Nanobody design against a bacterial DUF1573 domain

This site on a bacterial DUF1573 domain-containing protein posed a mixed chemical problem. Its strands offered small polar side chains and backbone groups alongside aromatic rings, while its loops combined cysteine, leucine and proline with polar residues. A binder had to cover the greasy parts without leaving the polar ones buried and unpaired.

Target sequence: MKKILAITALSLIFLGLECKPPDEGNFSVVPVGDTVYTVDSIGMSHNFEFTLKNNTAADLPLIVDCPTSMQTLPEGWYISYCDTLNCYPLPCSTMVLKASDSILGSHLTVGTMTAGTEGKIVLTVASGEEVDSQAFILKIAE

Starting nanobody: QVQLQESGGGLVQAGGSLRLSCAASGNTLRFSVMGWYRQAPGKEREFVAAILWDGKTYYADSVKGRFTISRDNAKNTVYLQMNSLKPEDTAVYYCASISFNYWGQGTQVTVSS

Predicted starting complex, target first:
């Protein structure tokens, strides 16, 4: 409903002003699957998958980061940023999101090394002055 | 596309040492988190150690001070130095690329009392 009606932000049919317009910005960080996950024990890790989508007809240089100021991880937990073939340092400033395309299979690996009940990570993606973000939460059972 | 092959396992007396190696082939694992896990008979696989691309290391409490993980990125190889071995360390040891969830075939370590 909402996405077709976002296209139908056609001025001629604002029936009830569709839902709040989605933030279509120049690009989107779209989580794939869970954004909150619980592992069974210390030492287990989880991959939070996401898609980077270019909503424009121009190539977009990206900066991908998980700023330490925005995360609350227990001591000894770690984050790794990868696509299907490679891992990258954070921040990563070498990524280019091709015009009207998507990068599939991106993920954050979050590892639980020390005792803790949960950790929160915020993925940020920037292009120019535009920023999009996605929070992920990893918990340890019990 | 990535293949991980462990070596260096064997039989050792309690108090002894072993050094495990994990050779990776295929894609480069640059910046990948690499680790060691182990599985004793009848138990679930458990975490042993991990090493990040910048050399930062993490250990299970049961092995801290006795085991050392290291990596040689030029050789695409990860090592586990195991000192002061105990019978409880007896297990199949698996090398893993944690970032990509790739696993080796395992190498047996047996510690006799």
């Amino acid at each position: 409903m909402k996405k077709i009606l976002a296209i139908t932000a056609l001025s001629l049919i604002f029936l009830g002003l569709e839902c709040k317009p989605p933030d279509e910005g120049n690009f989107s960080v779209v989580p794939v699957g869970d954004t909150v996950y619980t592992v069974d024990s210390i030492g287990m890790s989880h991959n939070f998958e996401f898609t980077l989508k270019n909503n424009t007809a121009a190539d977009l240089p990206l900066i991908v980061d998980c700023p330490t100021s925005m995360q609350t991880l227990p001591e000894g937990w770690y984050i790794s940023y990868c696509d299907t073939l490679n891992c990258y340092p954070l921040p990563c400033s070498t990524m280019v999101l091709k015009a009207s395309d998507s990068i599939l299979g991106s993920h954050l690996t979050v590892g639980t090394m020390t005792a803790g009940t949960e950790g929160k990570i915020v993925l940020t993606v920037a292009s120019g002055e535009e920023v999009d973000s996605q929070a992920f939460i990893l918990k340890i059972a019990e | 596309q990535v293949q991980l092959q462990e070596s260096g396992g064997g039989l050792v007396q309690a108090g002894g040492s072993l050094r495990l190696s994990c050779a990776a082939s295929g894609n480069t694992l640059r910046f990948s988190v690499m680790g060691w896990y182990r599985q004793a008979p009848g138990k679930e696989r458990e975490f042993v150690a991990a090493i990040l691309w910048d050399g930062k290391t993490y250990y299970a409490d049961s092995v801290k001070g006795r085991f050392t993980i290291s990596r040689d990125n030029a050789k695409n190889t990860v090592y586990l130095q195991m000192n002061s071995l105990k019978p409880e360390d007896t297990a199949v040891y698996y090398c893993a690329s944690i970032s990509f969830n790739y696993w080796g075939q395992g190498t047996q370590v047996t510690v006799s009392s």

Numbering runs sequentially along each chain and follows no antibody scheme. All structures and binding effects here were computed, and none was measured. Each trial was compared with the incumbent, the best design up to that point.

The first trial combined Thr28Ile in the binder's CDR1 with Ile98Val in CDR3. Thr28 had only grazed the target's Asn86, and Ile98 its Ser45, Asn47, Tyr78 and Thr109. Carrying both mutations, the nanobody was predicted to bind about as well as the incumbent, which stayed. Ile28 found no lasting partner and Val98 kept the same faint contacts, so little seemed to depend on either exchange.

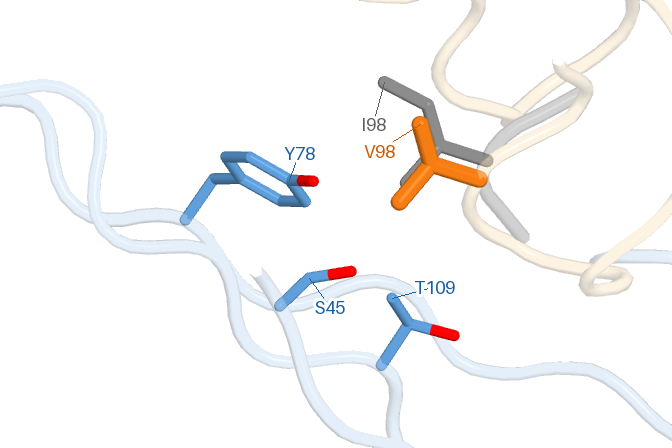
Ile98Val near the target's Ser45, Tyr78 and Thr109, with the old side chain gray, the new one orange and target residues blue. These views use one predicted model apiece and draw its polar contacts as dashes; the discussion ignores those that don't recur across predictions.

Tyr58Phe removed the hydroxyl from a CDR2 ring that lay against the target's Gly76, Tyr78 and Met113. The change had no net effect on modelled binding and was not kept. Phenylalanine covered the same residues, suggesting that the ring supplied the contact and the hydroxyl was dispensable.

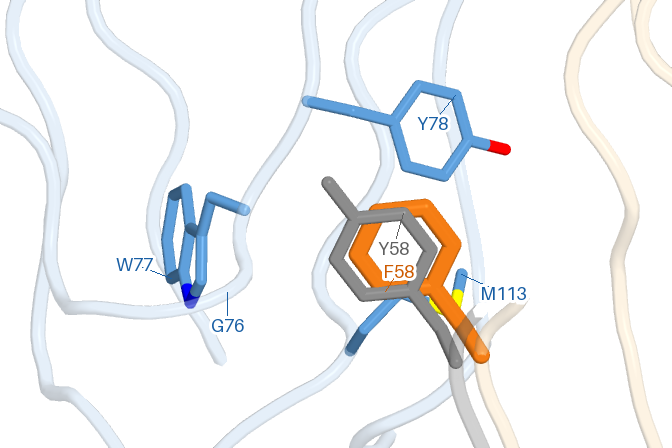
Tyr58Phe beside the target's Gly76, Trp77, Tyr78 and Met113.

Trial 3 paired Phe31Tyr in CDR1 with Leu52Gly in CDR2. Phe31 had rested on the target's Cys87, Tyr88 and Pro89, and Leu52 on its Tyr78. For this variant, predicted binding persisted essentially unchanged, and the incumbent stood. Tyr31 kept the loop contacts, while Gly52 let go of Tyr78. The binder's Trp53 gained a hydrogen bond to the backbone of target Ile79 and contact with Ser80, which may have offset that loss.

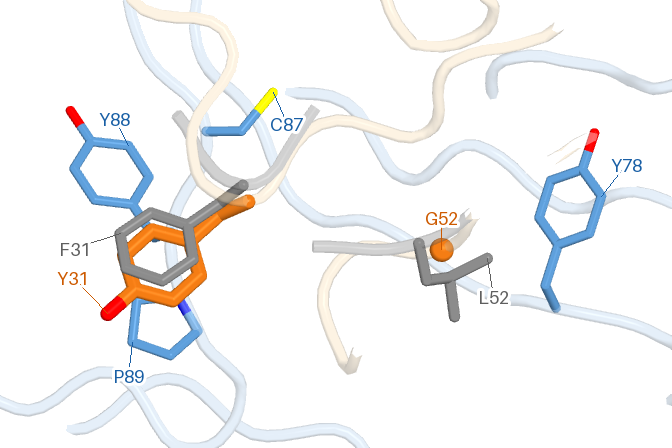
Phe31Tyr and Leu52Gly with the target's Tyr78, Cys87, Tyr88 and Pro89.

Next came Tyr58Leu with Ser99Lys. Tyr58 had covered the target's Gly76, Tyr78 and Met113, while Ser99 in CDR3 had hydrogen-bonded to target Ser80 and, through its backbone, to His107 and Thr109. Swapped into the incumbent, the pair severely impaired predicted binding and was discarded. No reliable bound arrangement emerged. A long, charged lysine might not have fitted where serine lay against the strands, but the loss of the ring at 58 could also have contributed.

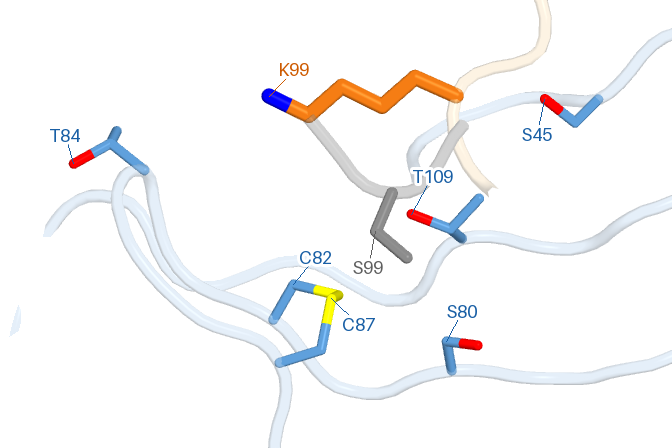
Ser99Lys with the target's Ser45, Ser80, Cys82, Thr84, Cys87 and Thr109.

Trial 5 made Phe31Tyr with Leu52Ile, again replacing the ring on the target's Cys87 to Pro89 and the leucine on its Tyr78. With these made, binding was expected to be better, and the variant became the incumbent. Both new residues kept the old partners. The binder's Trp53 bonded to the backbone of target Ile79 and reached Leu90, while binder Ser32 met Cys87 and Tyr37 left target Met44. Only position 52 differed from trial 3, so isoleucine was favored over glycine, probably for retaining contact with Tyr78. The contribution of Tyr31 was not isolated.

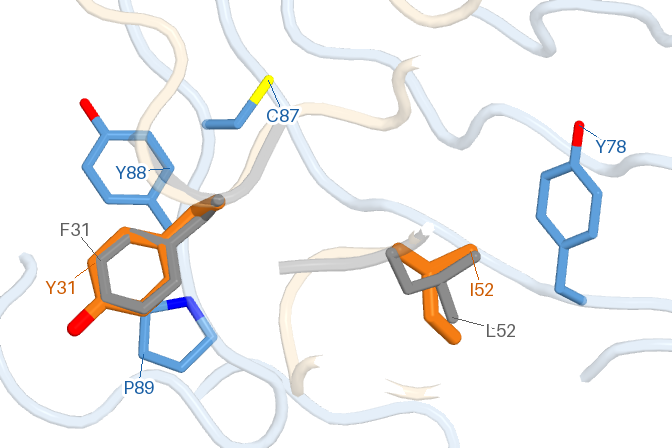
Phe31Tyr and Leu52Ile with the target's Tyr78, Cys87, Tyr88 and Pro89.

Ile52Phe then enlarged the binder side chain resting on the target's Tyr78. Swapping it in left a much weaker predicted binder, and Ile52 stayed. The ring touched both Tyr78 and Met113, but the neighboring binder Trp53 lost its bond to target Ile79 and its contacts with Pro89 and Leu90. The extra bulk had probably pushed CDR2 out of place.

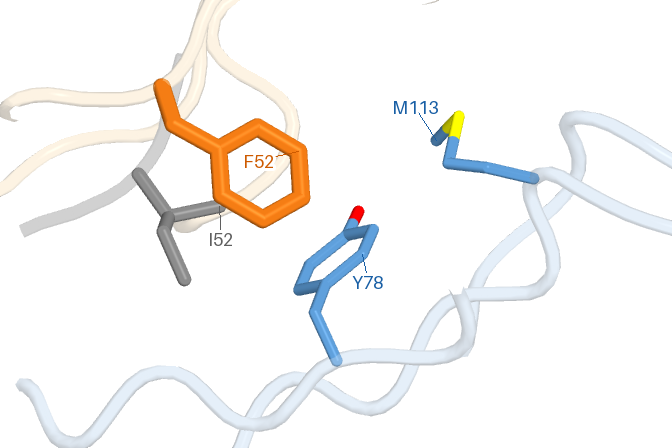
Ile52Phe beside the target's Tyr78 and Met113.

Ser99Leu was tried alone. In the incumbent, this serine bonded to the target's Ser80 and used its backbone to bond to Asn47 and His107. Carrying leucine, the nanobody was predicted to be a far weaker binder and was rejected. It could not be placed on the target with confidence. Leucine has no hydroxyl, and its bulk plausibly kept the CDR3 backbone from approaching the strands.

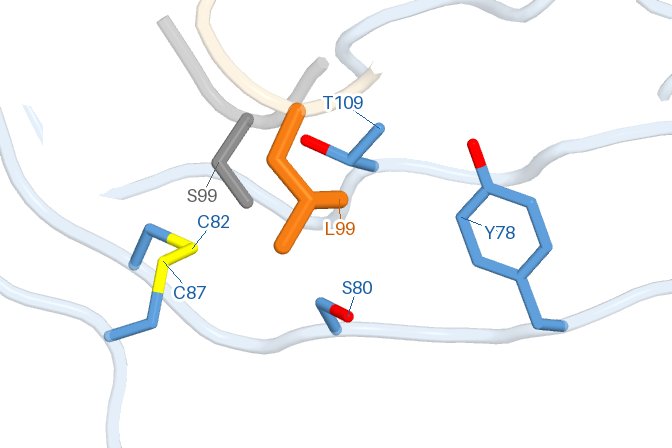
Ser99Leu with the target's Tyr78, Ser80, Cys82, Cys87 and Thr109.

Ser32Asn changed a CDR1 residue that touched the target's Cys87. What followed was an enhancement of computed binding, and Asn32 was carried forward. It still touched Cys87, while the binder's Ser99 lost its bond to target Ser80. The contacts did not explain the gain.

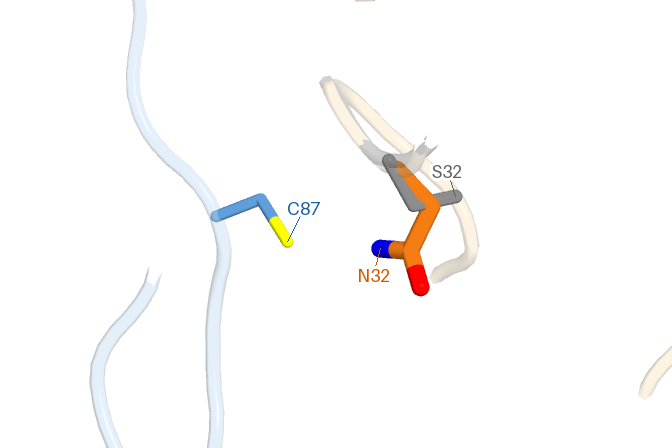
Ser32Asn next to the target's Cys87.

Trial 9 joined Lys56Arg in CDR2 to Ile98Gln. Lys56 had no persistent target partner, and Ile98 only brushed the target's Ser45, Asn47, Tyr78 and Thr109. For this variant, binding was predicted to stay about level, so neither mutation was kept. Arg56 remained unengaged, while Gln98 lay against Tyr78 and hydrogen-bonded to it. That bond may only have repaid the cost of taking the amide out of water.

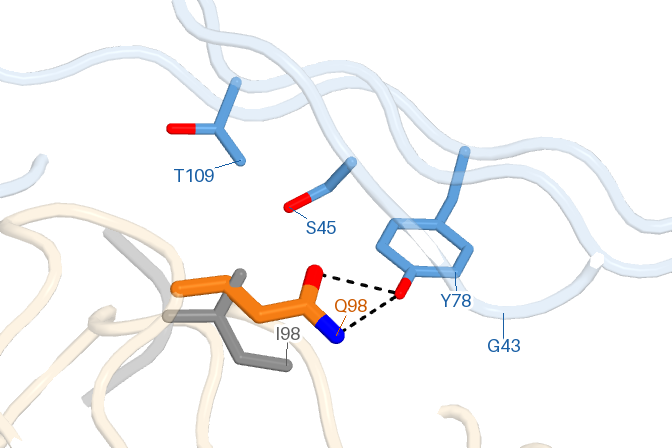
Ile98Gln with the target's Gly43, Ser45, Tyr78 and Thr109.

Arg30Ala and Tyr31Gln altered adjacent CDR1 residues. Arg30 had skimmed the target's Cys87, and Tyr31 had spanned Cys87, Tyr88 and Pro89. Introduced into the incumbent, they impaired modelled binding and were dropped. Ala30 still skimmed Cys87, but Gln31 lost Tyr88 and Pro89. The missing ring was the likelier cause, since a flexible amide offers little flat surface to tyrosine and proline, though the arginine was removed too.

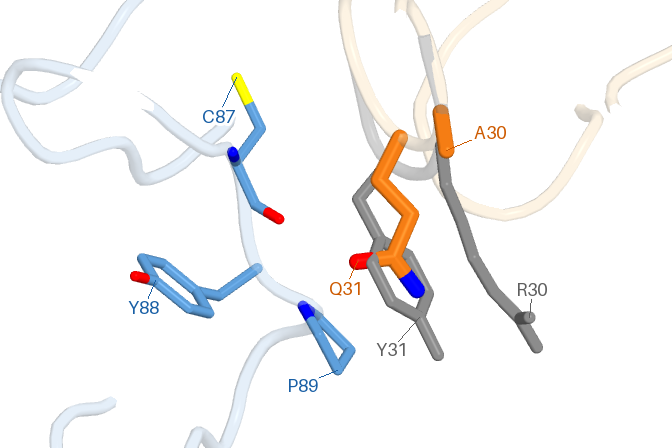
Tyr31Gln and Arg30Ala with the target's Cys87, Tyr88 and Pro89.

Tyr31Val replaced that same ring over the target's Cys87 to Pro89, this time with no other change. With valine there, binding was expected to be far poorer, and the incumbent remained. The model settled on no convincing complex. Hydrophobicity alone seemed insufficient, perhaps because a short, branched side chain could not reach across the loop.

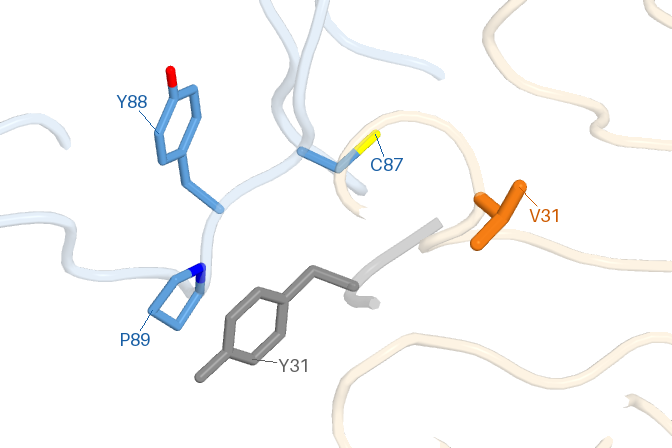
Tyr31Val laid onto the earlier design's pose, with the target's Cys87, Tyr88 and Pro89.

Trial 12 combined Thr28Tyr and Asn32Arg, at binder positions that had lightly touched the target's Asn86 and lain against its Cys87, respectively. Swapping them in left a weaker predicted binder, which was set aside. Tyr28 made no stable contact. Arg32 kept Cys87 and bonded to the backbone of target Leu85, but the binder's Asn27 lost its own bond to that backbone, and Phe100 lost Leu85 and Asn86. The larger residues may have disrupted the fit around this loop.

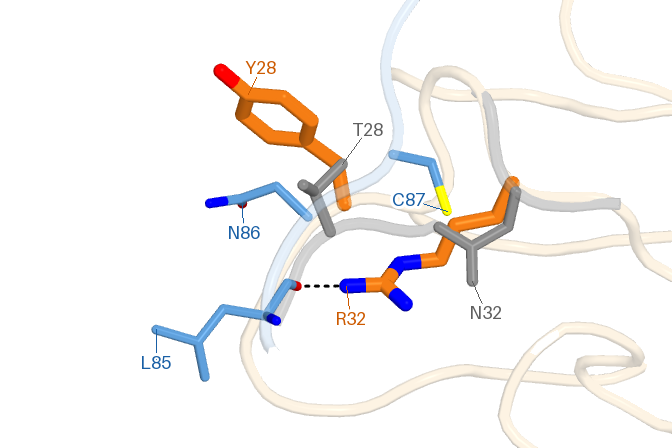
Asn32Arg and Thr28Tyr with the target's Leu85, Asn86 and Cys87.

Ile98Leu and Ser99Arg came together in CDR3, where Ile98 had made only glancing contacts with the target's strands and the Ser99 backbone had bonded to its Asn47 and His107. Carrying both, the nanobody was predicted to bind far more weakly and was rejected. No dependable binding geometry was found. Leu98 could not be excluded as a cause, but lysine, leucine and arginine at 99 had now all accompanied this result, pointing to a lack of room.

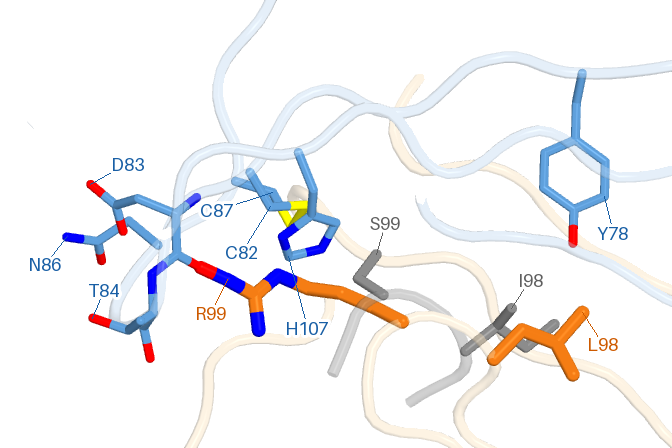
Ser99Arg and Ile98Leu with the target's Tyr78, Cys82, Asp83, Thr84, Asn86, Cys87 and His107.

Phe100Ser changed the CDR3 residue nestled against the target's Cys82 to Cys87 stretch and His107. A large impairment of computed binding followed, so Phe100 stayed. Serine made only faint contact with the two cysteines, and the binder's Tyr58 left target Tyr78. New bonds from binder Ser99 to target Ser80 and Thr109 apparently could not replace the surface buried by the ring.

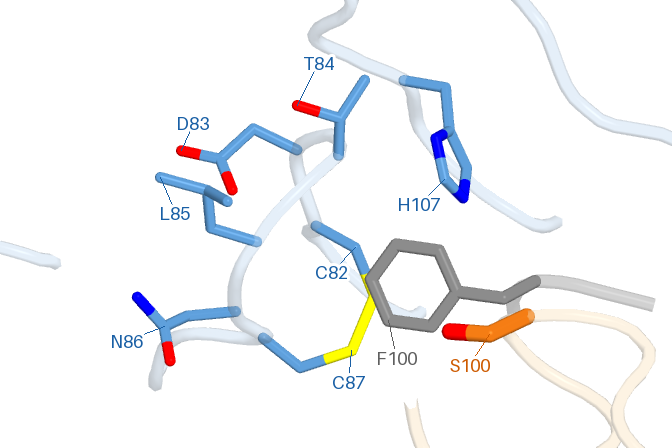
Phe100Ser with the target's Cys82 through Cys87 and His107.

Trial 15 made Trp53Tyr and Phe100Leu. Trp53 had bonded to the backbone of the target's Ile79 and touched Ser80, Pro89 and Leu90, while Phe100 occupied the hollow just described. For this variant, predicted binding deteriorated sharply, and both were discarded. Tyr53 merely grazed Ile79, and Leu100 retained only Cys82, Leu85 and Cys87. Both smaller residues covered less of the target, so the loss could not be assigned to either alone.

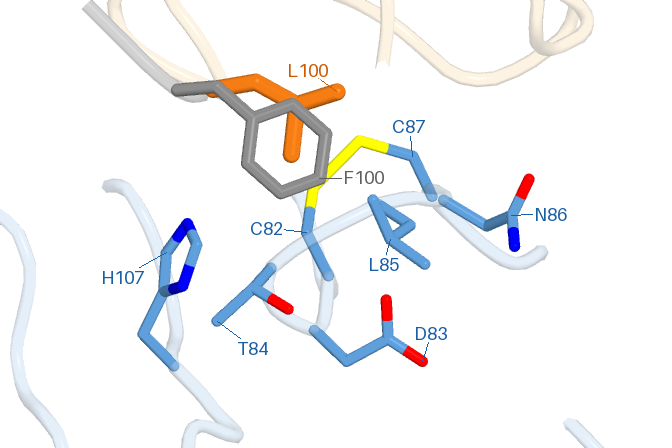
Phe100Leu with the target's Cys82 through Cys87 and His107.

Val33Pro in CDR1 was then paired with Ile98Gln. Val33 had touched the target's Tyr78, and Ile98 still sat loosely by the strands. Swapped into the incumbent, the pair boosted predicted binding, and both were carried forward. Pro33 contacted target Tyr78, Ser80 and Thr109. Gln98 hydrogen-bonded to Tyr78, lay against it and Met113, and made a backbone bond to Ser45, while the binder's Ser99 side chain bonded to His107 and Thr109. Gln98 had brought no gain alongside Arg56, so proline may have helped seat the loops, but it was never tested alone.

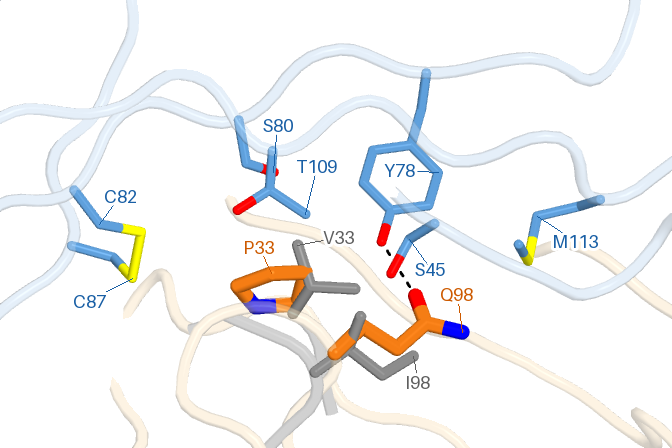
Ile98Gln and Val33Pro with the target's Ser45, Tyr78, Ser80, Cys82, Cys87, Thr109 and Met113.

Trial 17 made Asn27Asp and Thr28Leu in CDR1. Asn27 had hydrogen-bonded to the target's Asn86 and the backbone of Leu85, and Thr28 had brushed Asn86. With these mutations, binding was expected to be poorer, and the incumbent held. Neither new residue engaged the target steadily, and the binder's Gln98 lost its packing against Tyr78 and Met113. Aspartate lacks asparagine's side-chain hydrogen-bond donor, which could explain the lost bonds, though Leu28 was not tested separately.

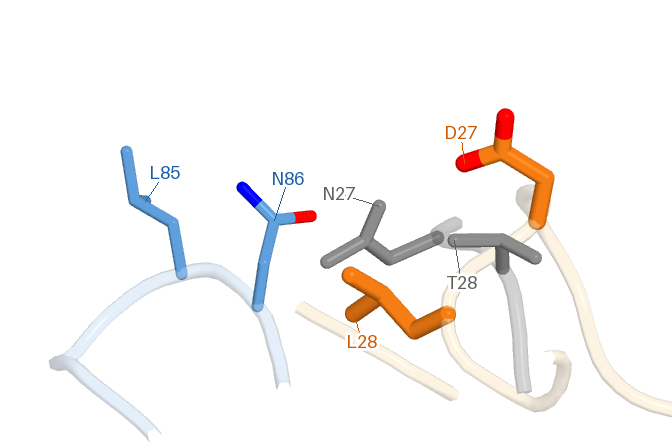
Asn27Asp and Thr28Leu near the target's Leu85 and Asn86, with the old binder laid onto the new pose.

Asn27Gly and Tyr31Gly removed the binder side chains that bonded to the target's Leu85 and Asn86 and covered its Cys87 to Pro89. Swapping them in left a far weaker predicted binder, which was not kept. Gly27 had no regular partner, Gly31 scarcely reached Cys87, and the binder's Trp53 lost target Ile79 and Leu90. Lost contacts and a more flexible CDR1 could both have contributed.

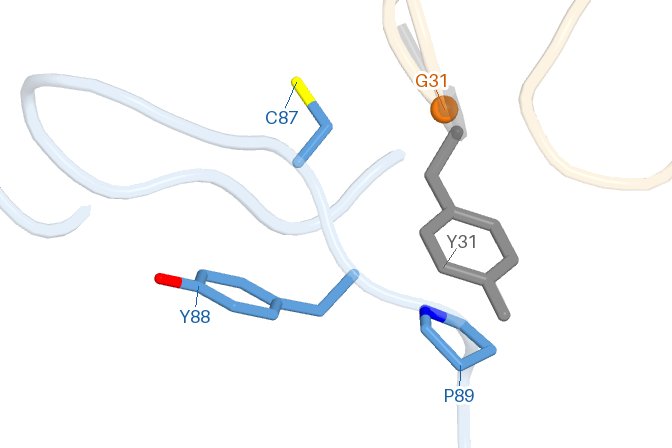
Tyr31Gly with the target's Cys87, Tyr88 and Pro89.

The best design overall came from trial 16 and carried Phe31Tyr, Ser32Asn, Val33Pro, Leu52Ile and Ile98Gln. It was predicted to bind far better than the starting nanobody, through a confidently modelled interface.

Final nanobody: QVQLQESGGGLVQAGGSLRLSCAASGNTLRYNPMGWYRQAPGKEREFVAAIIWDGKTYYADSVKGRFTISRDNAKNTVYLQMNSLKPEDTAVYYCASQSFNYWGQGTQVTVSS

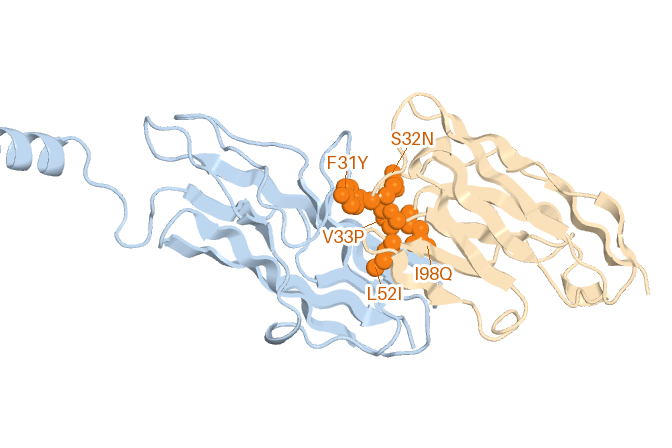
The final complex, with the target pale blue, the binder pale orange and side chains that differ from the start shown as orange spheres.

The predictions favored aromatic cover on the target's loop: phenylalanine at binder position 100 against Cys82 to Cys87 and His107, and tyrosine or phenylalanine at 31 across Cys87 to Pro89. The best design also used Asn27 and Asn32 along that loop, and Trp53 between the target's Ile79 backbone and its Pro89 and Leu90. On the strands, the predictions favored a small serine at 99 and a surround for target Tyr78 made of Ile52, a ring at 58, and Pro33 together with Gln98. The binder's framework residues Tyr37 and Phe47 contacted target Gly43 but were never varied.

The predictions argued against bulk at 99, phenylalanine at 52, and giving up the rings at 31 or 100. Less certainly, since they came in pairs, they disfavored arginine at 32 and replacing Asn27 or Trp53. Changes at 28 and 56 produced no steady contact, and a new contact elsewhere tended to help only when the neighboring residues kept their hold.